Researcher: The target is a bacterial racemase. Its site combines several helices with an exposed loop, offering hydrophobic patches bordered by charged side chains.

Target sequence: MATIGLIGGMSWESTAVYYRLLNEGVRTRRGGLHSADVLMHSVDFSPIAEMQAAGDWAAAGAAMANSARRLESGGASCIVLATNTMHKLADHITQATNLPFLHLADVTAKAIRKTQSRRPLLLATRFTMEQRFYRDRLAAFGVDALVPDETERPDVHRIIYEELCHGRIDAASEARYLEIVDRAIREDGADGVILGCTEITLLLSQSDFEIPVFDTTALHVEAALDFAADMAEQVAA

Starting 68-residue minibinder: DPDAELLAEVYGELNGVEVLQVFARPDDDDDDFEYLFLVTRDPATGRERYEVVYDPDELRRRFRRRRR

In silico complex, binder last:
């Protein structure tokens, strides 16, 4: 399988999930001691978070471009950005290298298109839910993603940061998420659920719903593994 | 052959961009593609450039400019 270039560290916890799922996915596909061929640049998150807080998207984009160039120089075959939020800066990555970039929102949209869902509810951090970069990308595929209402988004965000990021599973928080989804189905016509943050899978899964659930991290990993396998076949041919 | 017509259109629509290779990963039981992989030559640098396109309309918008 071809070498997957992984830009991570935003956060390292999310990146660890990508790394685990990549390796588990290779083991499932190939068996034995097979594992993923991964080249990773895991950045220090603190300077990136400072750039985000200052609105210094030029500096944040330059940092992403630098990571992408290092992965290209190291022999990666593609770029996978292990975070929903930083996909705002995808153009900085694609302009910095000649490597293909596997865009998370496009991958997610393709998976949604294979179902009957066209108005899925996006559950994510407040940053991802409230900015347009992710939902506009989905809209290009005809997917009109919904977000929780103004009173609900703080709860979704708080539960991620104050509970799920620390591994705490609280039944009241699960009930709150289920209530938010249920309201979106009844009142806003939600017909699917996007798990736009890895930590949300600690509370919610497909078994909780009759409508489709889209785990963006799992979808992105599967797309990366498909690409890596296809490129290995192209070289061998 | 899924997306054979799109592949032919890409070659016919790539004005000023040399296409070296095209690969289409087929979508499940569909005549569409999951993604299109392009190898092109950057006319400014002469280097190979690699792209993955999930949205065929994006590709058509970028390469549909003029027939030559």
């Amino acid at each position: 399988m071809a070498t997957i270039g992984l830009i991570g560290g935003m956060s390292w916890e999310s990146t660890a999930v990508y790394y685990r799922l990549l390796n588990e996915g290779v083991r499932t596909r190939r068996g034995g001691l097979h594992s993923a061929d991964v080249l990773m640049h895991s950045v220090d998150f603190s300077p990136i978070a400072e750039m985000q807080a200052a609105g210094d998207w030029a500096a944040a984009g330059a940092a992403m471009a630098n990571s992408a160039r290092r992965l290209e120089s190291g022999g990666a075959s593609c770029i996978v950005l292990a975070t929903n939020t930083m996909h705002k800066l995808a153009d900085h990555i694609t302009q910095a290298t000649n490597l293909p970039f596997l865009h998370l929102a496009d991958v997610t949209a393709k998976a949604i298109r294979k179902t009957q869902s066209r108005r899925p509810l996006l559950l994510a951090t407040r940053f991802t839910m409230e900015q347009r970069f992710y939902r506009d990308r989905l809209a290009a595929f005809g997917v009109d993603a919904l977000v929780p209402d103004e009173t609900e988004r703080p709860d979704v965000h708080r539960i991620i940061y104050e509970e799920l990021c620390h591994g705490r599973i609280d039944a009241a928080s699960e009930a709150r998420y289920l209530e938010i989804v249920d309201r979106a189905i009844r009142e806003d016509g939600a017909d699917g659920v996007i798990l736009g943050c890895t930590e949300i899978t600690l509370l919610l899964s497909q078994s909780d719903f009759e409508i489709p659930v889209f785990d963006t991290t799992a979808l992105h990993v599967e797309a990366a593994l498909d690409f890596a396998a296809d490129m290995a076949e192209q070289v061998a041919a | 052959d899924p997306d054979a017509e799109l592949l032919a259109e890409v070659y016919g629509e790539l004005n000023g961009v040399e296409v070296l290779q095209v690969f289409a990963r087929p979508d499940d039981d569909d005549d569409d593609f999951e993604y299109l992989f392009l190898v092109t030559r950057d006319p400014a640098t002469g280097r190979e450039r690699y792209e993955v396109v999930y949205d065929p309309d994006e590709l058509r918008r970028r390469f549909r400019r003029r027939r030559r």

Modeller: Every structure and binding outcome here is computed, and none is measured.

Researcher: What happens with D to N at binder position 55?

Modeller: It is predicted to stabilize the complex and becomes the current lead. This loop residue still rests against target F141 and adds a hydrogen bond to the target's A140 backbone, although binder Y54 stops packing on target K110. Unlike aspartate, asparagine can donate to a backbone carbonyl, which may explain the gain.

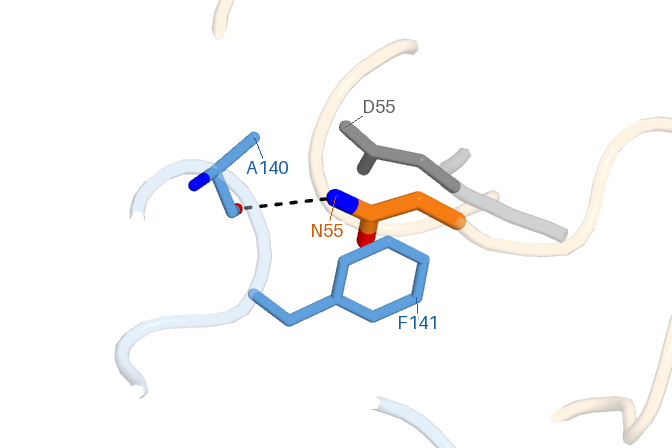
D to N at position 55 near target A140 and F141, with the old side chain gray, the new one orange and target residues blue. Throughout, dashed lines are the polar contacts of just the one model drawn; the discussion ignores those that don't recur across predictions.

Researcher: And R to Y at position 49, in the third strand?

Modeller: That substitution is predicted to destabilize the complex. Arginine hydrogen-bonds to target N98 and the backbone of T94 and T97, whereas tyrosine only packs on N98. A long, flexible donor probably suits those carbonyls better.

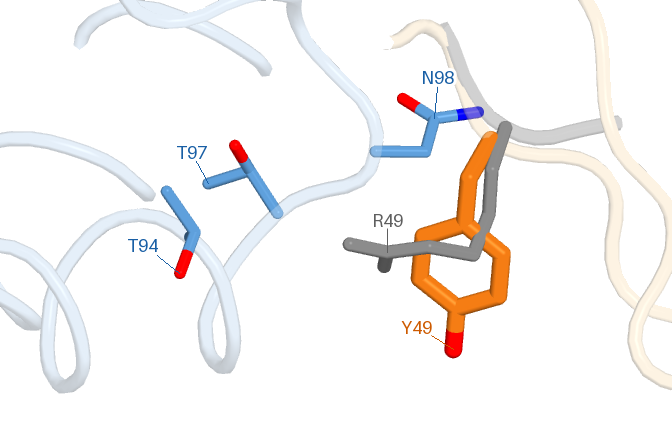
R to Y at position 49, with target T94, T97 and N98.

Researcher: What about R to E at position 65, in the second helix?

Modeller: The prediction is a less stable complex. Neither side chain holds a target contact. Elsewhere, binder R47 replaces R49 in hydrogen-bonding to target N98, but that reshuffling offers no clear explanation.

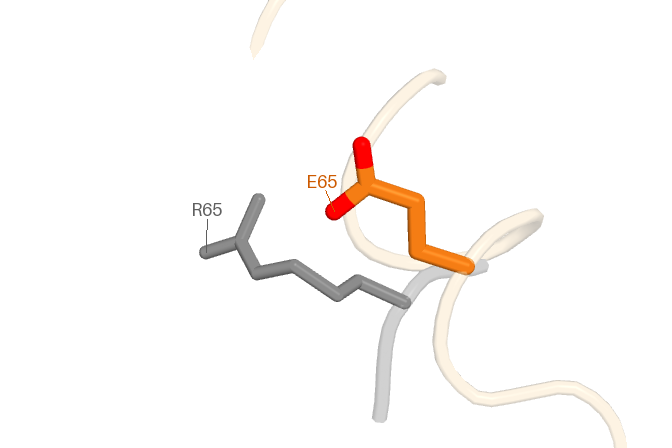
R to E at position 65, with no target residue close enough to draw.

Researcher: How does V to L at position 39 fare?

Modeller: It is also expected to destabilize the complex. This second-strand position has no lasting target contact either way. Binder R47 takes over R49's bonds to target T97 and N98, and the cause of the decline is unclear.

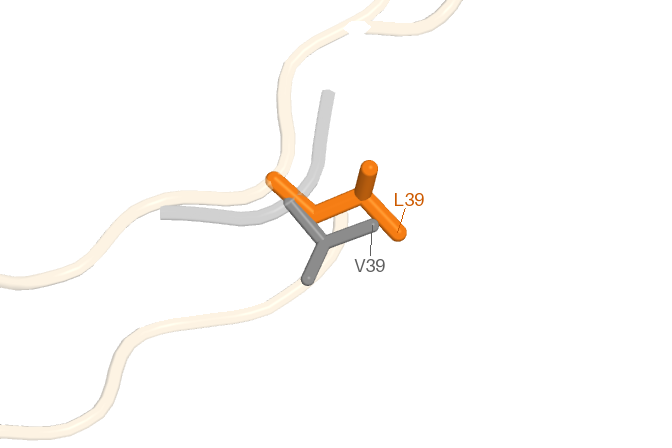
V to L at position 39, with no target residue near enough to show.

Researcher: Suppose we combine E to A at 34, Y to I at 54 and N to L at 55?

Modeller: Together they are predicted to destabilize the complex greatly, leaving no reliable placement for the binder. In the current lead, binder E34 pairs with target K114, Y54 lies against D106, V107 and F141, and N55 bonds to A140. The variant removes a charge, a ring and an amide together, so none can be blamed alone.

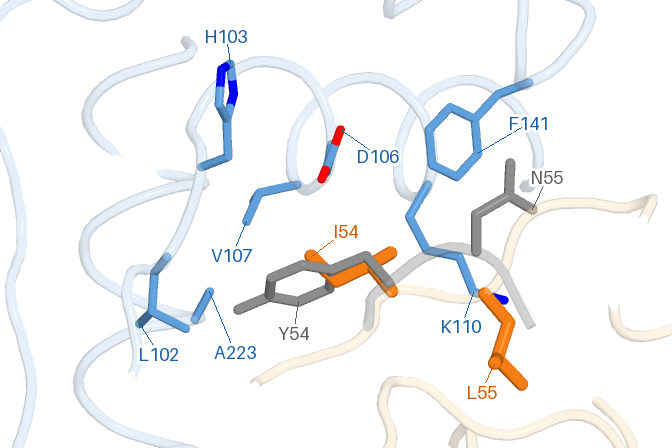
Y to I at 54 and N to L at 55, amid target L102, H103, D106, V107, K110, F141 and A223.

Researcher: What of Y to F at 35, R to V at 49 and Y to L at 50?

Modeller: Predicted stability falls sharply, and the binding arrangement becomes uncertain. Phenylalanine lacks the hydroxyl for binder Y35's bond to target D230, valine cannot reproduce R49's side-chain hydrogen bonds, and leucine replaces the ring lying on target P100. Any of these could contribute.

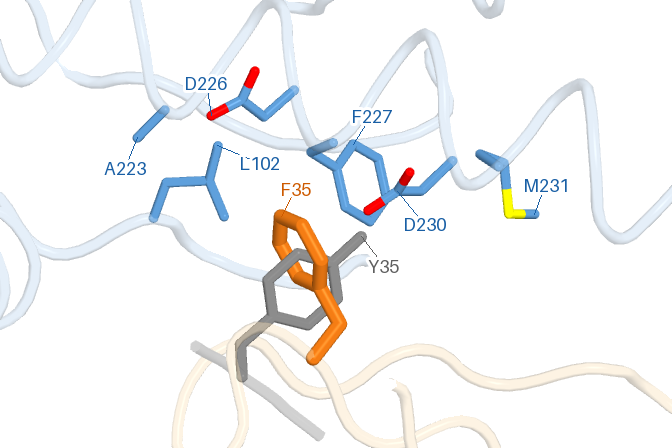
Y to F at 35, with target L102, A223, D226, F227, D230 and M231.

Researcher: And D to A at 27, E to K at 34 and R to G at 61?

Modeller: This variant is predicted to destabilize the complex severely, with no dependable docking. Binder D27 only grazes target K110 and K114, E34 forms a salt bridge with K114, and R61 bonds to the A140 backbone. Lysine facing lysines may repel, and glycine may loosen the helix, but these effects are not separated.

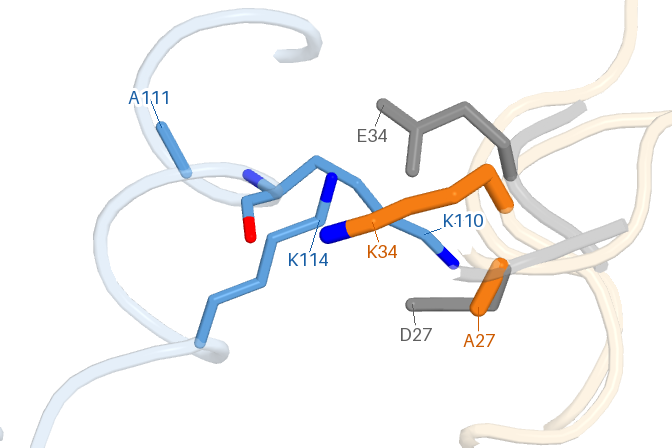
E to K at 34 and D to A at 27, overlaid on the earlier design's pose near target K110, A111 and K114.

Researcher: How about D to P at 28, F to Y at 37 and N to M at 55?

Modeller: A large loss of stability is predicted, without a trustworthy pose. Binder D28 has no steady partner, while F37 sits on target P100, F227 and M231. A hydroxyl may suit that hydrophobic patch poorly, though proline's rigidity or losing N55's amide could also matter.

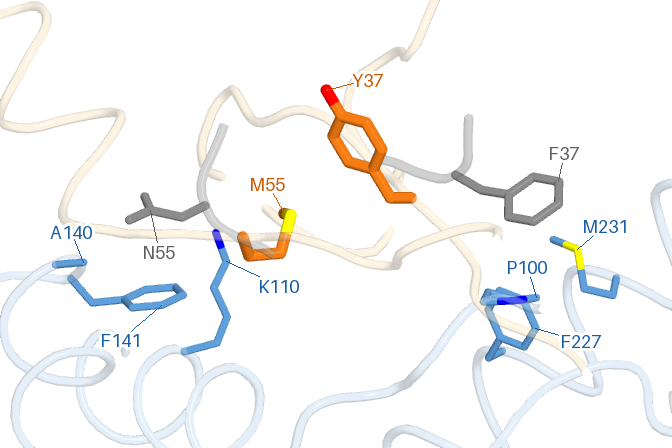
F to Y at 37 and N to M at 55, superimposed on the earlier design's pose with target P100, K110, A140, F141, F227 and M231.

Researcher: What comes of F to L at 37, N to L at 55 and R to E at 65?

Modeller: The combination is predicted to stabilize the complex, and all three pass into the current lead. Binder L37 keeps target P100 and F227 but leaves M231. L55 gives up the A140 bond and only brushes K110 and F141, while E65 has no steady contact. Binder R47 gains contacts with target T94, Q95 and T97 as R49 loses some. No single substitution earns the credit, and E65 alone was unfavorable, so context seems to matter.

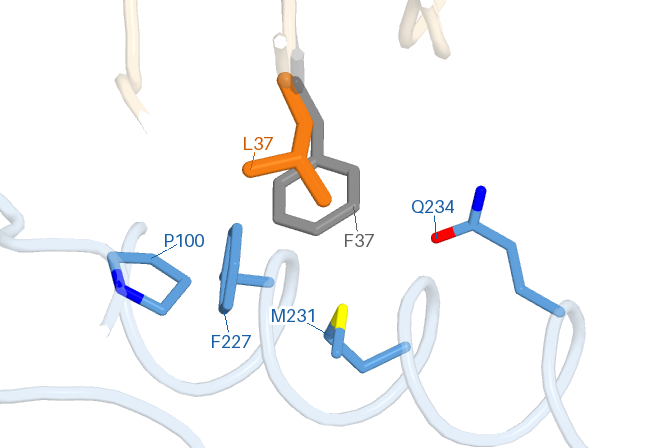
F to L at 37, with target P100, F227, M231 and Q234.

Researcher: What about E to A at 34, with Y to W at both 35 and 50?

Modeller: These are expected to destabilize the complex substantially. Binder A34 loses the salt bridge to target K114, and W35 packs on F227 and D230 without tyrosine's hydrogen bond. W50 keeps its backbone pairing with N98 but trades L99 for M231. Extra bulk apparently does not repay the lost polar contacts.

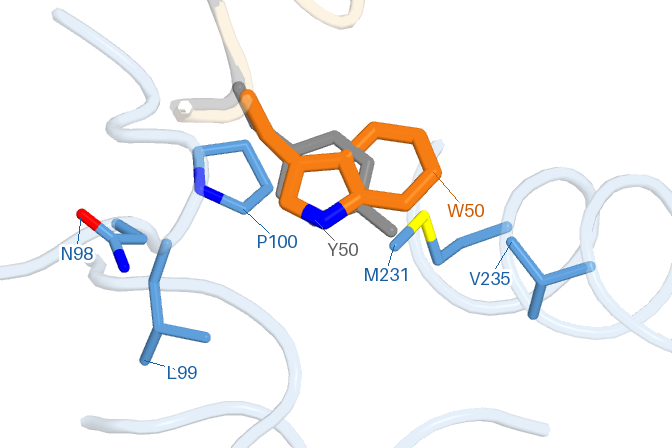
Y to W at 50, with target N98, L99, P100, M231 and V235.

Researcher: And E to R at position 34 alone?

Modeller: The modelled complex is destabilized. This second-strand residue leaves target K110 and K114 to form salt bridges with D226 and D230, while binder R25 loses D226. The new arginine may simply compete for acids that already have a partner.

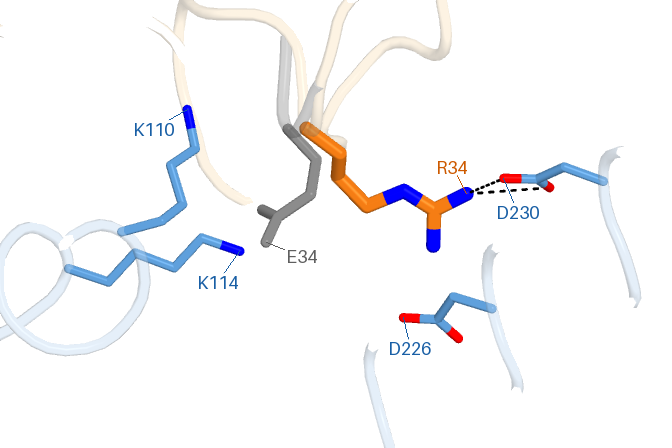
E to R at 34, with target K110, K114, D226 and D230.

Researcher: What happens with F to Y at 33, V to A at 52 and L to R at 55?

Modeller: They are predicted to destabilize the complex markedly, and no convincing pose emerges. Binder F33 bonds to target K110 through its backbone, V52 nestles against P100, L102 and F227, and L55 skims K110. Alanine may leave a cavity and arginine may repel that lysine, though neither is isolated.

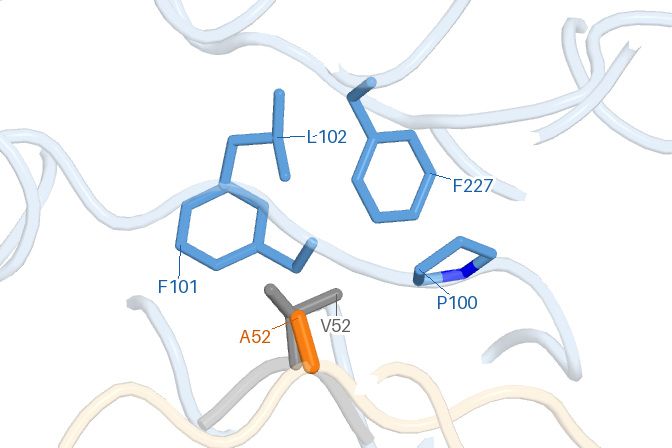
V to A at 52, with target P100, F101, L102 and F227.

Researcher: How do F to L at 23, Y to F at 54 and L to F at 55 compare?

Modeller: Predicted stability drops. Binder L23, in the first strand, keeps target Q234 but loses D230, while F54 and F55 retain their predecessors' contacts. Reduced packing at 23 is one possible cause.

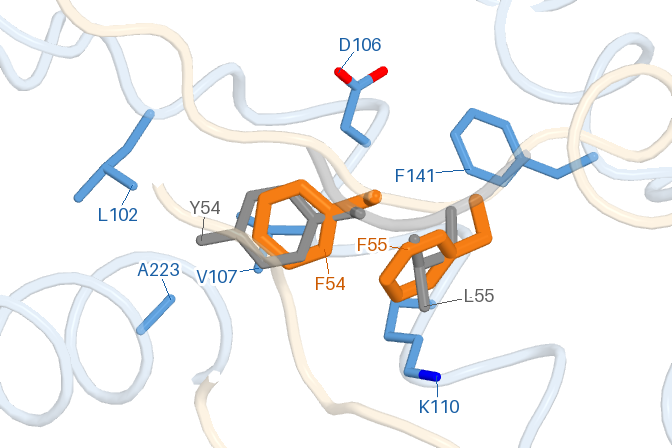
Y to F at 54 and L to F at 55, with target L102, D106, V107, K110, F141 and A223.

Researcher: And D to M at position 57, in the second helix?

Modeller: Predicted stability is essentially unchanged, so the current lead keeps aspartate. Methionine loses the salt bridge to target R113 and the hydrogen bond to G142, but retains the A140 backbone pairing and packs on F141 and G142. Packing may offset the polar losses.

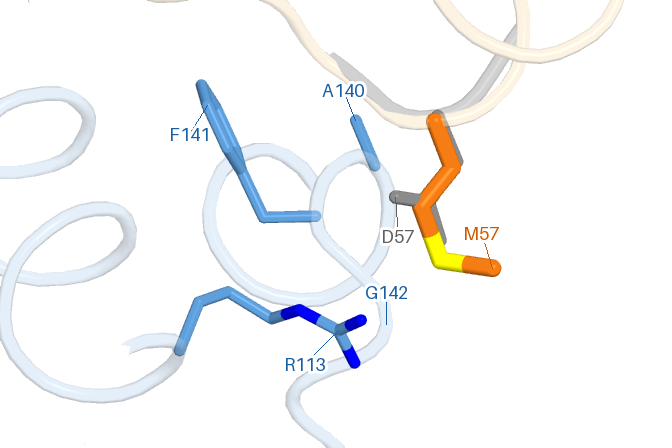
D to M at 57, with target R113, A140, F141 and G142.

Researcher: What does Y to W at position 35 do by itself?

Modeller: It is predicted to destabilize the complex. Tryptophan still covers target F227 but only packs against D230, which binder F23 also stops touching. Tyrosine probably fits because it supplies both a ring and a well-placed hydroxyl.

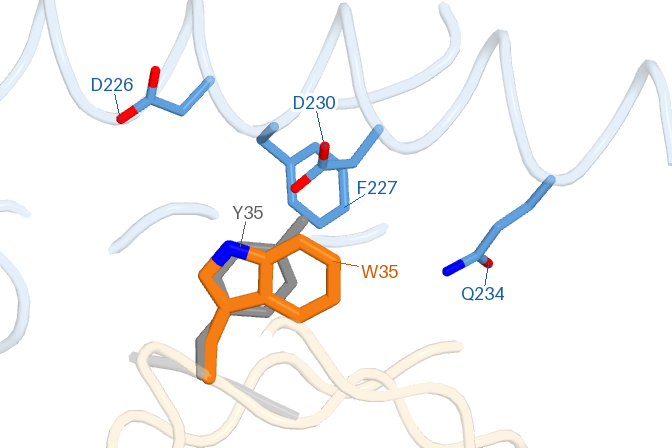
Y to W at 35, with target D226, F227, D230 and Q234.

Researcher: Which design is best overall?

Modeller: The one carrying F to L at 37, D to L at 55 by way of N, and R to E at 65. Its complex is predicted to be far more stable than the starting one, with a confidently modelled interface.

Final sequence: DPDAELLAEVYGELNGVEVLQVFARPDDDDDDFEYLLLVTRDPATGRERYEVVYLPDELRRRFRERRR

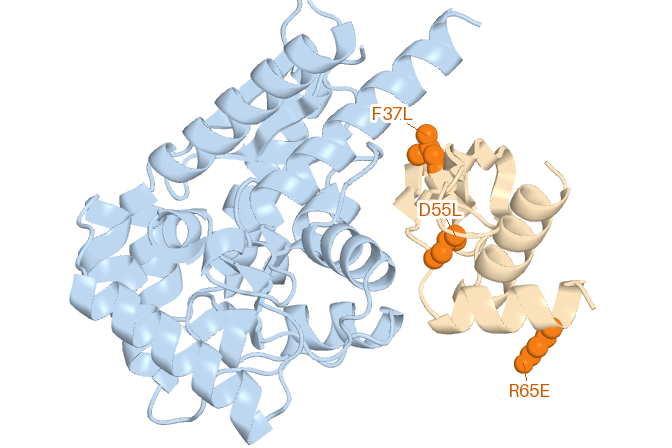
The final complex, with the target pale blue, the binder pale orange and side chains changed from the start as orange spheres.

Researcher: What does this target want from a binder?

Modeller: The predictions favor hydrophobic side chains at binder positions 37 and 52 over target P100 and F227, and rings at 23, 50 and 54, though these were only changed in combinations. Single substitutions give firmer support to glutamate at 34 facing target K114, tyrosine at 35 bridging F227 and D230, and arginine at 49 near T94. The modelled interface also uses binder R47 and the Y50 backbone along the target's N98 loop, and R25 against D226 and D230. Positions 55 and 57 tolerate some polar and nonpolar choices. The predictions argue against positive charge at 34, tryptophan at 35, tyrosine at 49 and removing several anchoring contacts at once.